# Reshaping a nanobody against a Variovorax carboxypeptidase regulatory-like domain-containing protein

Target sequence: MSDKFDARAPWDASFAARLPGKLLLVGLTYLDADGKLIDKQQIFGRIMSATPRDGISLRLEGRRTGERYSLPPDTRAFRKVRPGQYRLHATGEVVVDPDYTVTFTIQKQARRPPATIH

Starting nanobody sequence: EVQLVESGGGLVQPGGSLRLSCTASGMIGWNNKMGWYRQAPGNQRELAATISNFGDTKYADSVKGRFTISRDKNTVYLQMNSLKPEDTAVYYCHLRIGILGLDDDNYWGQGTQVTVSS

Predicted structure:
């Protein structure tokens, strides 16, 4: 029971209202439907909007400049970080003075049932 | 598992209008595209319109200016105006669930018939 000692609501609206414009460093862990690791990725970018309906929308920077990506609407995982240079292990990119870090685990949905047998 | 439920097809005279809708049930994540493909008898299935979770739209040249795609959360709508006999087809709702930099999952509805005839 992951939140037995954590009664915080997933969405802190006051905190979220201050997120647009902030630089975010994101760790993503992708699992298949069985919970097996598919990939780990690091991305970063500016938060463009943060709402409970649409989640936390980013405009990506670095190698993915111009792409957009949405995160789940969960502010509990945000951690403020000290100013500095943060090196992304997967790409070698250096992120200067991110405002926050966050990590998410994304699990794929199960595939469609097998085809019908004749 | 994700399922797509379509509605709104039918028979209409040339110059008329129809509105299609499609609702995705289940967890579709925060990065996806929904839209409509169509297939006339004897032809390959072709894109009509798509819309991302960010609201970015794309239309086939043959429908631009006549069709408008819109979206509210897990429901996508296709407003079809100034319909022509050439628009006669089975229209399939399509959902693409994106995983950044990895293979995507694609889901299809069962299709709804649109017939434009005098």
């Amino acid at each position: 029971m992951s939140d037995k000692f954590d009664a915080r609501a997933p969405w802190d609206a006051s905190f979220a209202a201050r997120l647009p414009g902030k630089l975010l460093l994101v760790g993503l862990t992708y699992l298949d439907a069985d919970g097996k690791l598919i990939d780990k990725q690091q991305i970063f970018g500016r938060i463009m909007s943060a709402t409970p309906r649409d989640g936390i929308s980013l405009r990506l920077e670095g190698r993915r400049t111009g792409e957009r990506y949405s995160l789940p609407p969960d502010t509990r995982a945000f951690r403020k970080v000290r100013p500095g240079q943060y090196r992304l292990h997967a790409t070698g990119e250096v992120v200067v003075d991110p405002d926050y870090t966050v990590t998410f685990t994304i699990q794929k949905q199960a595939r469609r049932p097998p085809a019908t047998i004749h | 598992e994700v399922q797509l439920v379509e509605s709104g097809g039918g028979l209409v005279q040339p110059g008329g209008s129809l509105r299609l809708s499609c609702t995705a049930s289940g967890m579709i994540g925060w990065n996806n595209k929904m839209g409509w493909y169509r297939q006339a008898p004897g032809n390959q299935r072709e894109l009509a319109a798509t819309i991302s979770n960010f609201g970015d739209t794309k239309y086939a040249d043959s429908v631009k200016g006549r069709f408008t795609i819109s979206r509210d959360k897990n429901t996508v709508y296709l407003q079809m105006n100034s319909l022509k006999p050439e628009d006669t087809a089975v229209y399939y709702c399509h959902l693409r669930i994106g995983i950044l930099g990895l293979d995507d999952d694609n889901y299809w509805g069962q299709g709804t018939q649109v017939t434009v005839s005098s």

The site on this Variovorax protein spans several strands and their neighbouring loops. Target Y30, I43 and Y69 offer nonpolar surface, S70 offers hydrogen bonds, and R53, R64, R68 and K108 supply positive charge. The nanobody meets the site with all three of its binding loops (CDR1, CDR2 and CDR3) and a little framework. Residues are numbered sequentially along each chain, without an antibody numbering scheme.

All structures and outcomes here are computed predictions, untested by experiment. Each candidate is made from, and compared with, the reference: the best design so far, initially the starting nanobody. Replacements are always in the binder.

## L100→I + G101→L + L102→W

Is L100→I + G101→L + L102→W positive, negative or null for affinity? Strongly negative, the prediction says.

In the reference CDR3, L100 rests against target I43, R64 and Y69, G101 grazes target Q41 and R64, and L102 covers target Y30 and D39. The candidate has no reliable bound structure. Added bulk or the loss of glycine's flexibility could be responsible, but the three replacements cannot be judged separately. The reference stands.

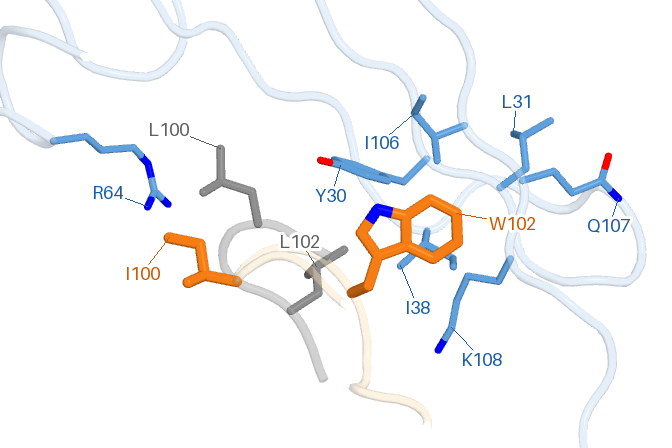
L100→I and L102→W are overlaid on the reference pose, with old side chains gray, new ones orange and target residues, including Y30, I38, R64 and K108, blue. Each close-up shows one of several predicted models, with close polar atoms joined by dashes; some don't hold up in repeat predictions, and the text doesn't count them.

## D105→G

Is D105→G bad news for binding? Yes, predicted binding suffers badly.

D105 in CDR3 forms a salt bridge with target K108. Glycine removes the charge and loosens the backbone, and the binder can no longer be placed with confidence. Either effect may contribute, and D105 stays.

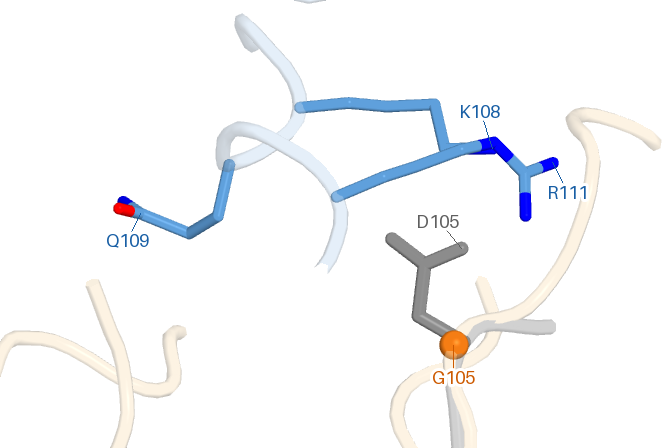
D105→G is overlaid on the reference pose beside target K108, Q109 and R111.

## F54→W

Does F54→W improve binding to the target? No, it is predicted to make binding far worse.

F54 in CDR2 lies along target R68, Y69 and S70. Tryptophan is also aromatic, yet it yields no convincing complex. The size and shape of the ring seem to matter here, so phenylalanine remains.

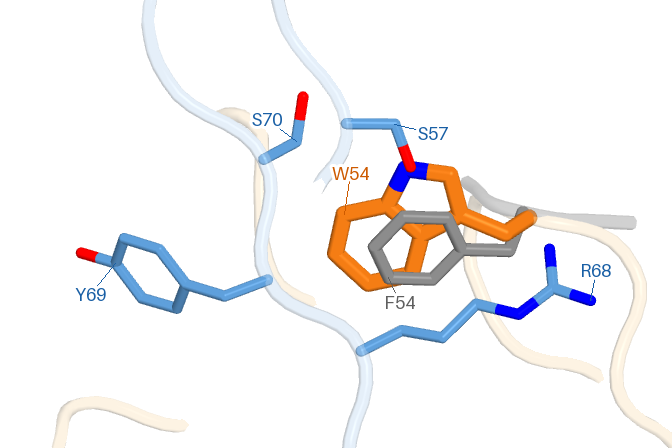
F54→W is shown with target S57, R68, Y69 and S70.

## F54→E

Does F54→E give a stronger binder, a weaker binder or no change? A much weaker binder, as modelled.

Glutamate could in principle pair with target R68, but binder D56 already does so. The replacement also removes the ring that covers target R68, Y69 and S70, and no dependable binding arrangement emerges. Charge appears to be a poor substitute for that packing, and the candidate is dropped.

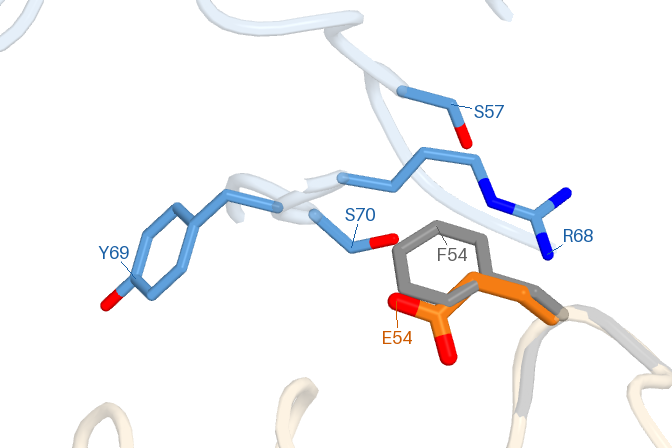
F54→E is overlaid on the reference pose near target S57, R68, Y69 and S70.

## L100→I

How does L100→I alone rate for affinity: positive, negative or null? Positive, according to the prediction.

Isoleucine keeps leucine's contacts with target I43, R64 and Y69. The residue's backbone hydrogen bond moves from target Q41 to Y30, with Q41 now a packing partner. Elsewhere, binder W30 loses contact with target R53. Isoleucine branches closer to the backbone, which may settle CDR3 into a better fit. I100 enters the reference.

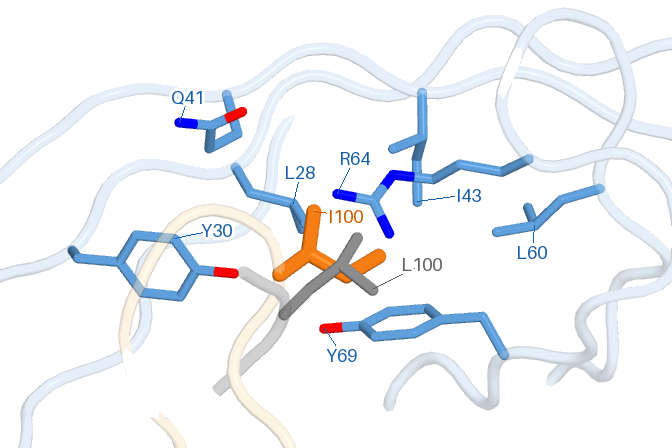
L100→I is shown among target L28, Y30, Q41, I43, R64 and Y69.

## N31→S

Does N31→S hurt binding? Yes, computed binding weakens.

N31 in CDR1 touches target Y69 and S70 and hydrogen-bonds to the S70 backbone. The shorter serine keeps that bond and the Y69 contact but gives up the packing against S70. In this setting, that loss may outweigh a new backbone hydrogen bond from binder G98 to target Y69. The reference is unchanged.

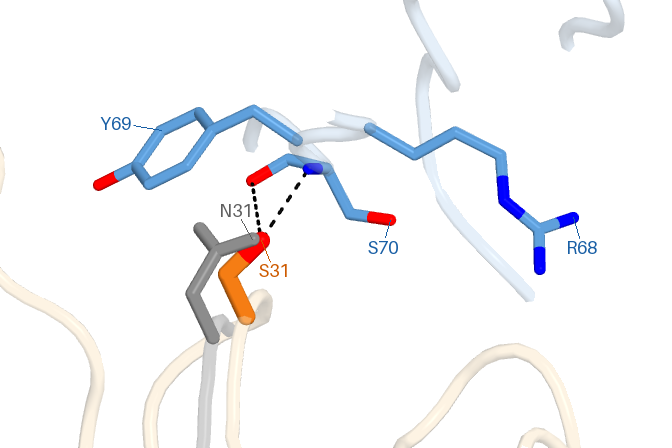
N31→S is shown beside target R68, Y69 and S70.

## D56→T + L102→Q + Y107→D

Does D56→T + L102→Q + Y107→D improve binding? No, modelled binding is far worse.

In the reference, D56 in CDR2 forms a salt bridge with target R68. In CDR3, L102 sits against target Y30 and I38, while Y107 only brushes target R111. The candidate has no trustworthy placement and is discarded. Losing a charge pair and making a nonpolar contact polar are both plausible causes, though neither is isolated.

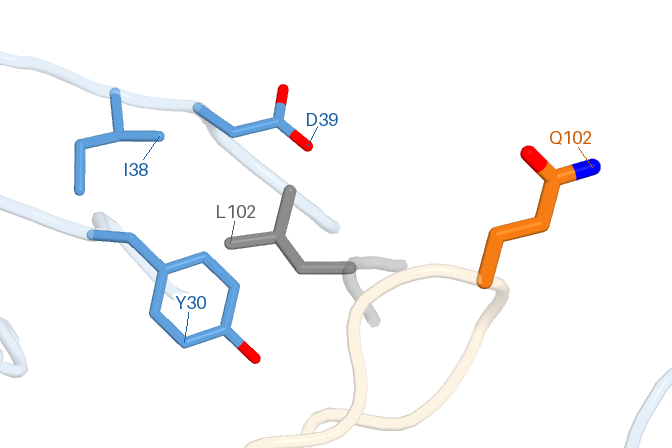
L102→Q is overlaid on the reference pose by target Y30, I38 and D39.

## G98→D

Where does G98→D belong: stronger binder, weaker binder or no change? With the stronger binders, by prediction.

Neither residue makes a lasting target contact from this CDR3 position, so contacts do not explain the gain. Replacing glycine may restrict the loop to more useful shapes. D98 is carried forward.

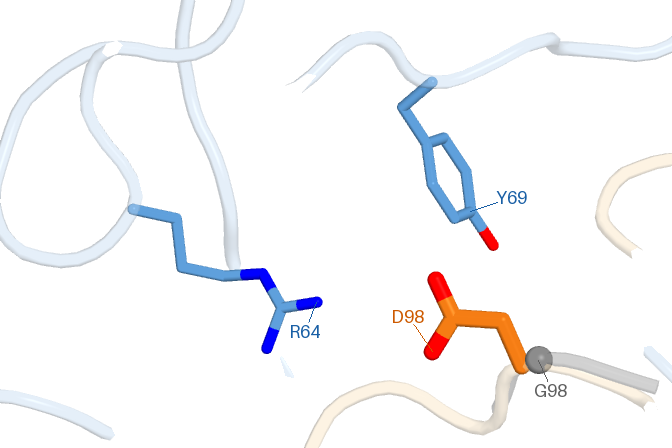
G98→D is shown with target R64 and Y69.

## I99→Y

Is I99→Y positive, negative or null for affinity? The expected effect is positive.

In the reference, I99 in CDR3 packs only against target Y30. Tyrosine keeps that contact and also reaches target K108. A broad ring can lie against the hydrocarbon part of a lysine side chain, which may explain the benefit. Y99 joins the reference.

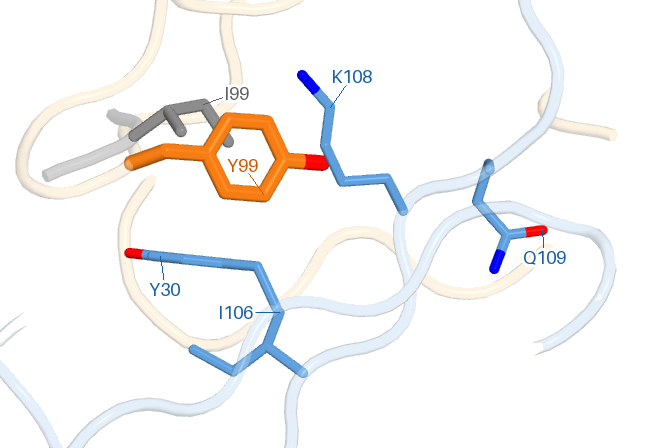
I99→Y is shown near target Y30, I106, K108 and Q109.

## N53→H

Is N53→H bad news for binding? Yes, predicted binding suffers.

N53 in CDR2 only skims target S70 in this reference. Histidine packs against it, and binder L102 gains contact with target I38. These added contacts do not account for the decline, although a rigid ring might suit this polar spot less well than a small amide. N53 stays.

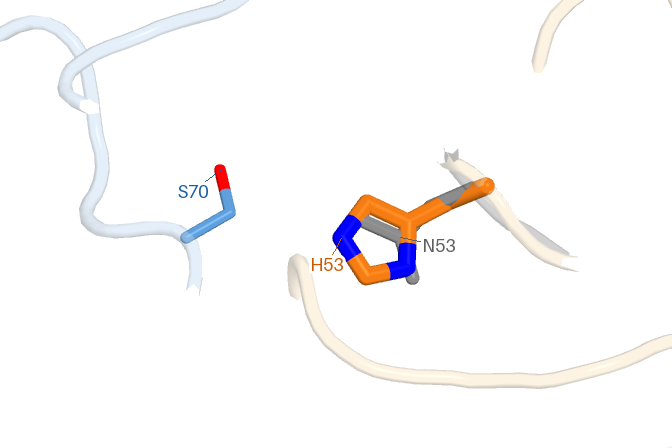
N53→H is shown next to target S70.

## F54→L

Does F54→L improve binding to the target? No, it makes computed binding worse.

Leucine retains the contact with target R68 but loses Y69 and S70, although binder N53 gains a hydrogen bond to S70. Together with the tryptophan and glutamate results, this suggests that the strand favors a flat ring of phenylalanine's size. F54 is kept.

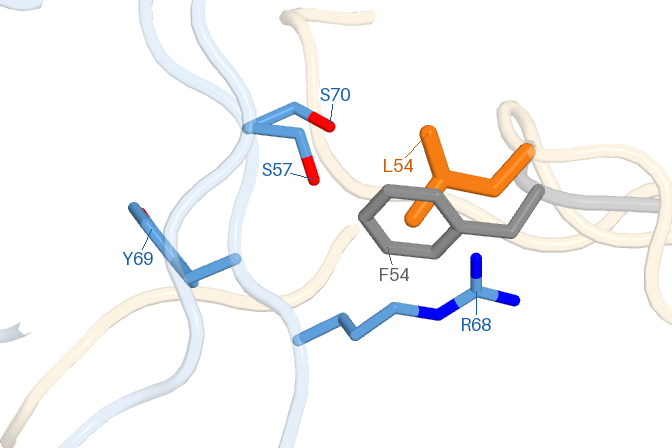
F54→L is shown alongside target S57, R68, Y69 and S70.

## N106→T

Does N106→T make a stronger binder, a weaker binder or no change? Essentially no change is predicted.

Neither side chain holds a steady target contact from this part of CDR3, so exchanging one small polar residue for another plausibly matters little. The reference keeps N106.

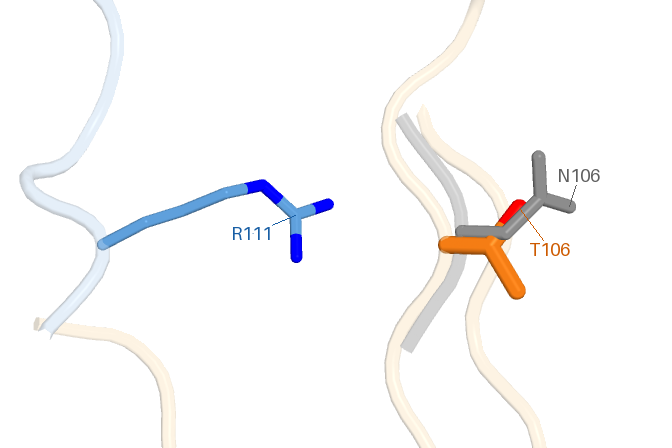
N106→T is shown with target R111.

## N31→S + S52→T + L102→I

How does N31→S + S52→T + L102→I rate for affinity: positive, negative or null? Positive, as modelled.

I102 keeps leucine's contacts with target Y30 and D39 and adds K108. S31 again gives up packing against target S70 while retaining the hydrogen bond to its backbone and the Y69 contact. Position 52 in CDR2 has no persistent target contact before or after. Elsewhere, binder W30 reaches target L71, N53 hydrogen-bonds to target S70, and D98 gains a backbone hydrogen bond to target Y69.

N31→S alone is unfavorable in an earlier reference, so either its effect depends on context or its companions outweigh it. No single replacement can take the credit, and all three are carried forward.

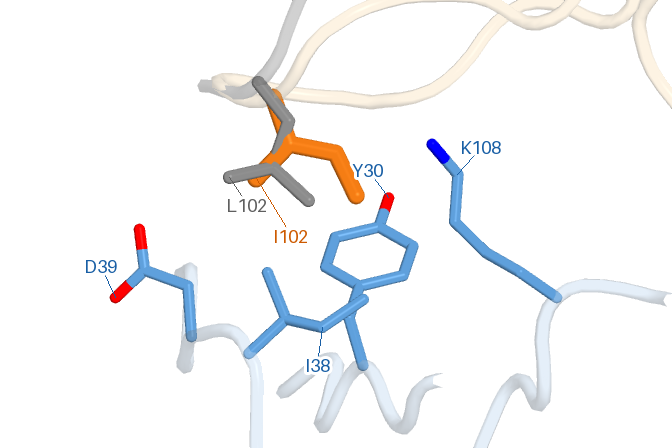
L102→I is shown among target Y30, I38, D39 and K108.

## M27→I + F54→W + Y99→L

Does M27→I + F54→W + Y99→L spell trouble for binding? Yes, predicted binding falls sharply.

In CDR1, I27 loses the backbone hydrogen bond that M27 makes to target Q109. L99 keeps target Y30 and K108 but loses tyrosine's contact with I106. W54 retains target R68 and Y69, adds packing against S70, and hydrogen-bonds to S57 and S70.

Farther away, binder framework residues D72 and K73 lose their salt bridge and packing, respectively, with target R53, and binder D103 loses its backbone hydrogen bond to target K108. Local gains may thus come at the expense of the wider fit. The reference stands.

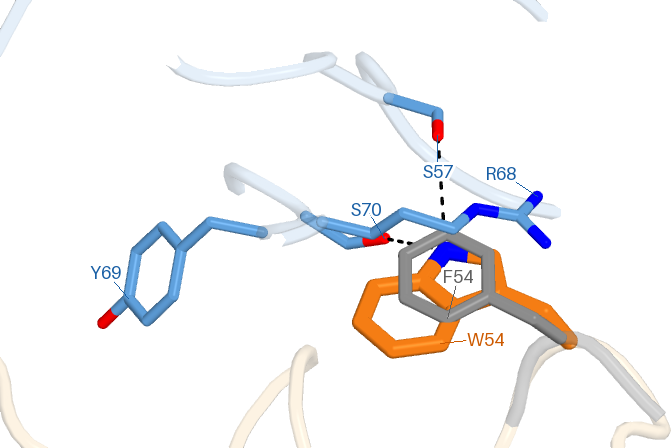
F54→W is shown beside target S57, R68, Y69 and S70.

## S31→N + D56→S + I102→R

Does S31→N + D56→S + I102→R improve binding? No, binding is expected to be far worse.

In the reference, S31 engages target Y69 and S70, D56 pairs with target R68, and I102 touches target Y30, D39 and K108. The candidate gives no credible complex and is set aside. Since earlier references accommodate N31, suspicion falls on the lost salt bridge and the new positive charge near target K108, but neither is tested alone.

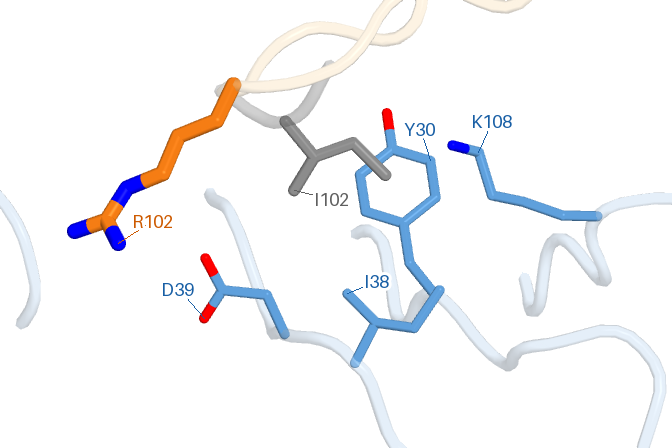
I102→R is overlaid on the reference pose near target Y30, I38, D39 and K108.

## D98→E

Which describes D98→E: stronger binder, weaker binder or no change? No appreciable change, as computed.

The hydrogen bond to target Y69 uses the binder's backbone and survives the longer side chain. Binder D105 gains a salt bridge with target R111, without clear benefit. Either acidic residue seems acceptable, and D98 remains.

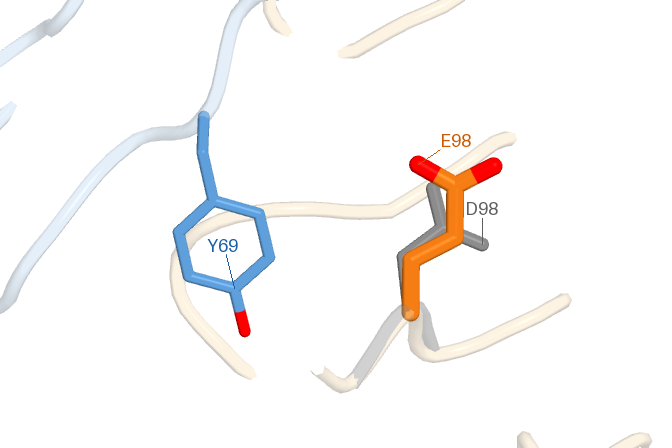
D98→E is shown next to target Y69.

## The final design and what the target wants

The best design carries N31→S + S52→T + G98→D + I99→Y + L100→I + L102→I. It is predicted to bind far better than the starting nanobody, with a confidently modelled interface.

Final sequence: EVQLVESGGGLVQPGGSLRLSCTASGMIGWSNKMGWYRQAPGNQRELAATITNFGDTKYADSVKGRFTISRDKNTVYLQMNSLKPEDTAVYYCHLRIDYIGIDDDNYWGQGTQVTVSS

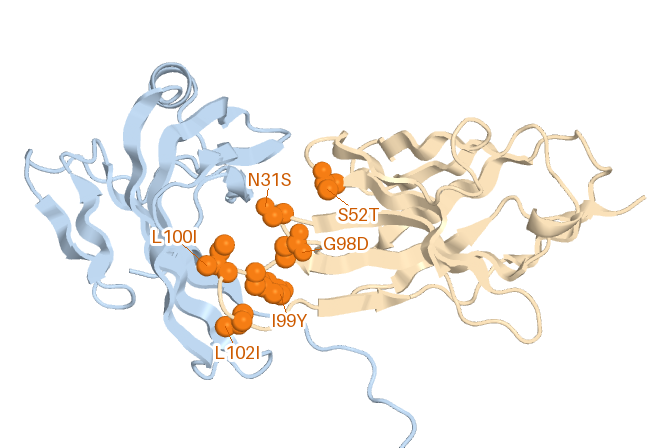
The whole final complex is shown with the target pale blue, the binder pale orange and the side chains that differ from the start as orange spheres.

In CDR3, the predictions favor a largely nonpolar cluster around target Y30. Tyrosine at 99 reaches target I106 and K108, and isoleucine at 100 covers target L28, I43, R64 and Y69. Leucine or isoleucine suits 102, with isoleucine supported only in combination. Nearby, they favor an acidic residue over glycine at 98, and aspartate at 105 facing target K108.

Along the target strand from R68 to L71, the favored design uses binder W30 for broad packing, a small hydrogen-bonding residue at 31, asparagine at 53, phenylalanine at 54 and aspartate at 56 opposite target R68. Framework E1 and D72 add salt bridges to target R112 and R53.

The predictions argue against tryptophan, leucine or glutamate at binder position 54, histidine at 53 and glycine at 105. They also disfavor combinations that add bulk at 101 and 102, or that remove D56 while making 102 polar or charged. Extra contacts alone are an unreliable guide: the favored replacements refine the fit while preserving the phenylalanine packing and the surrounding salt bridges.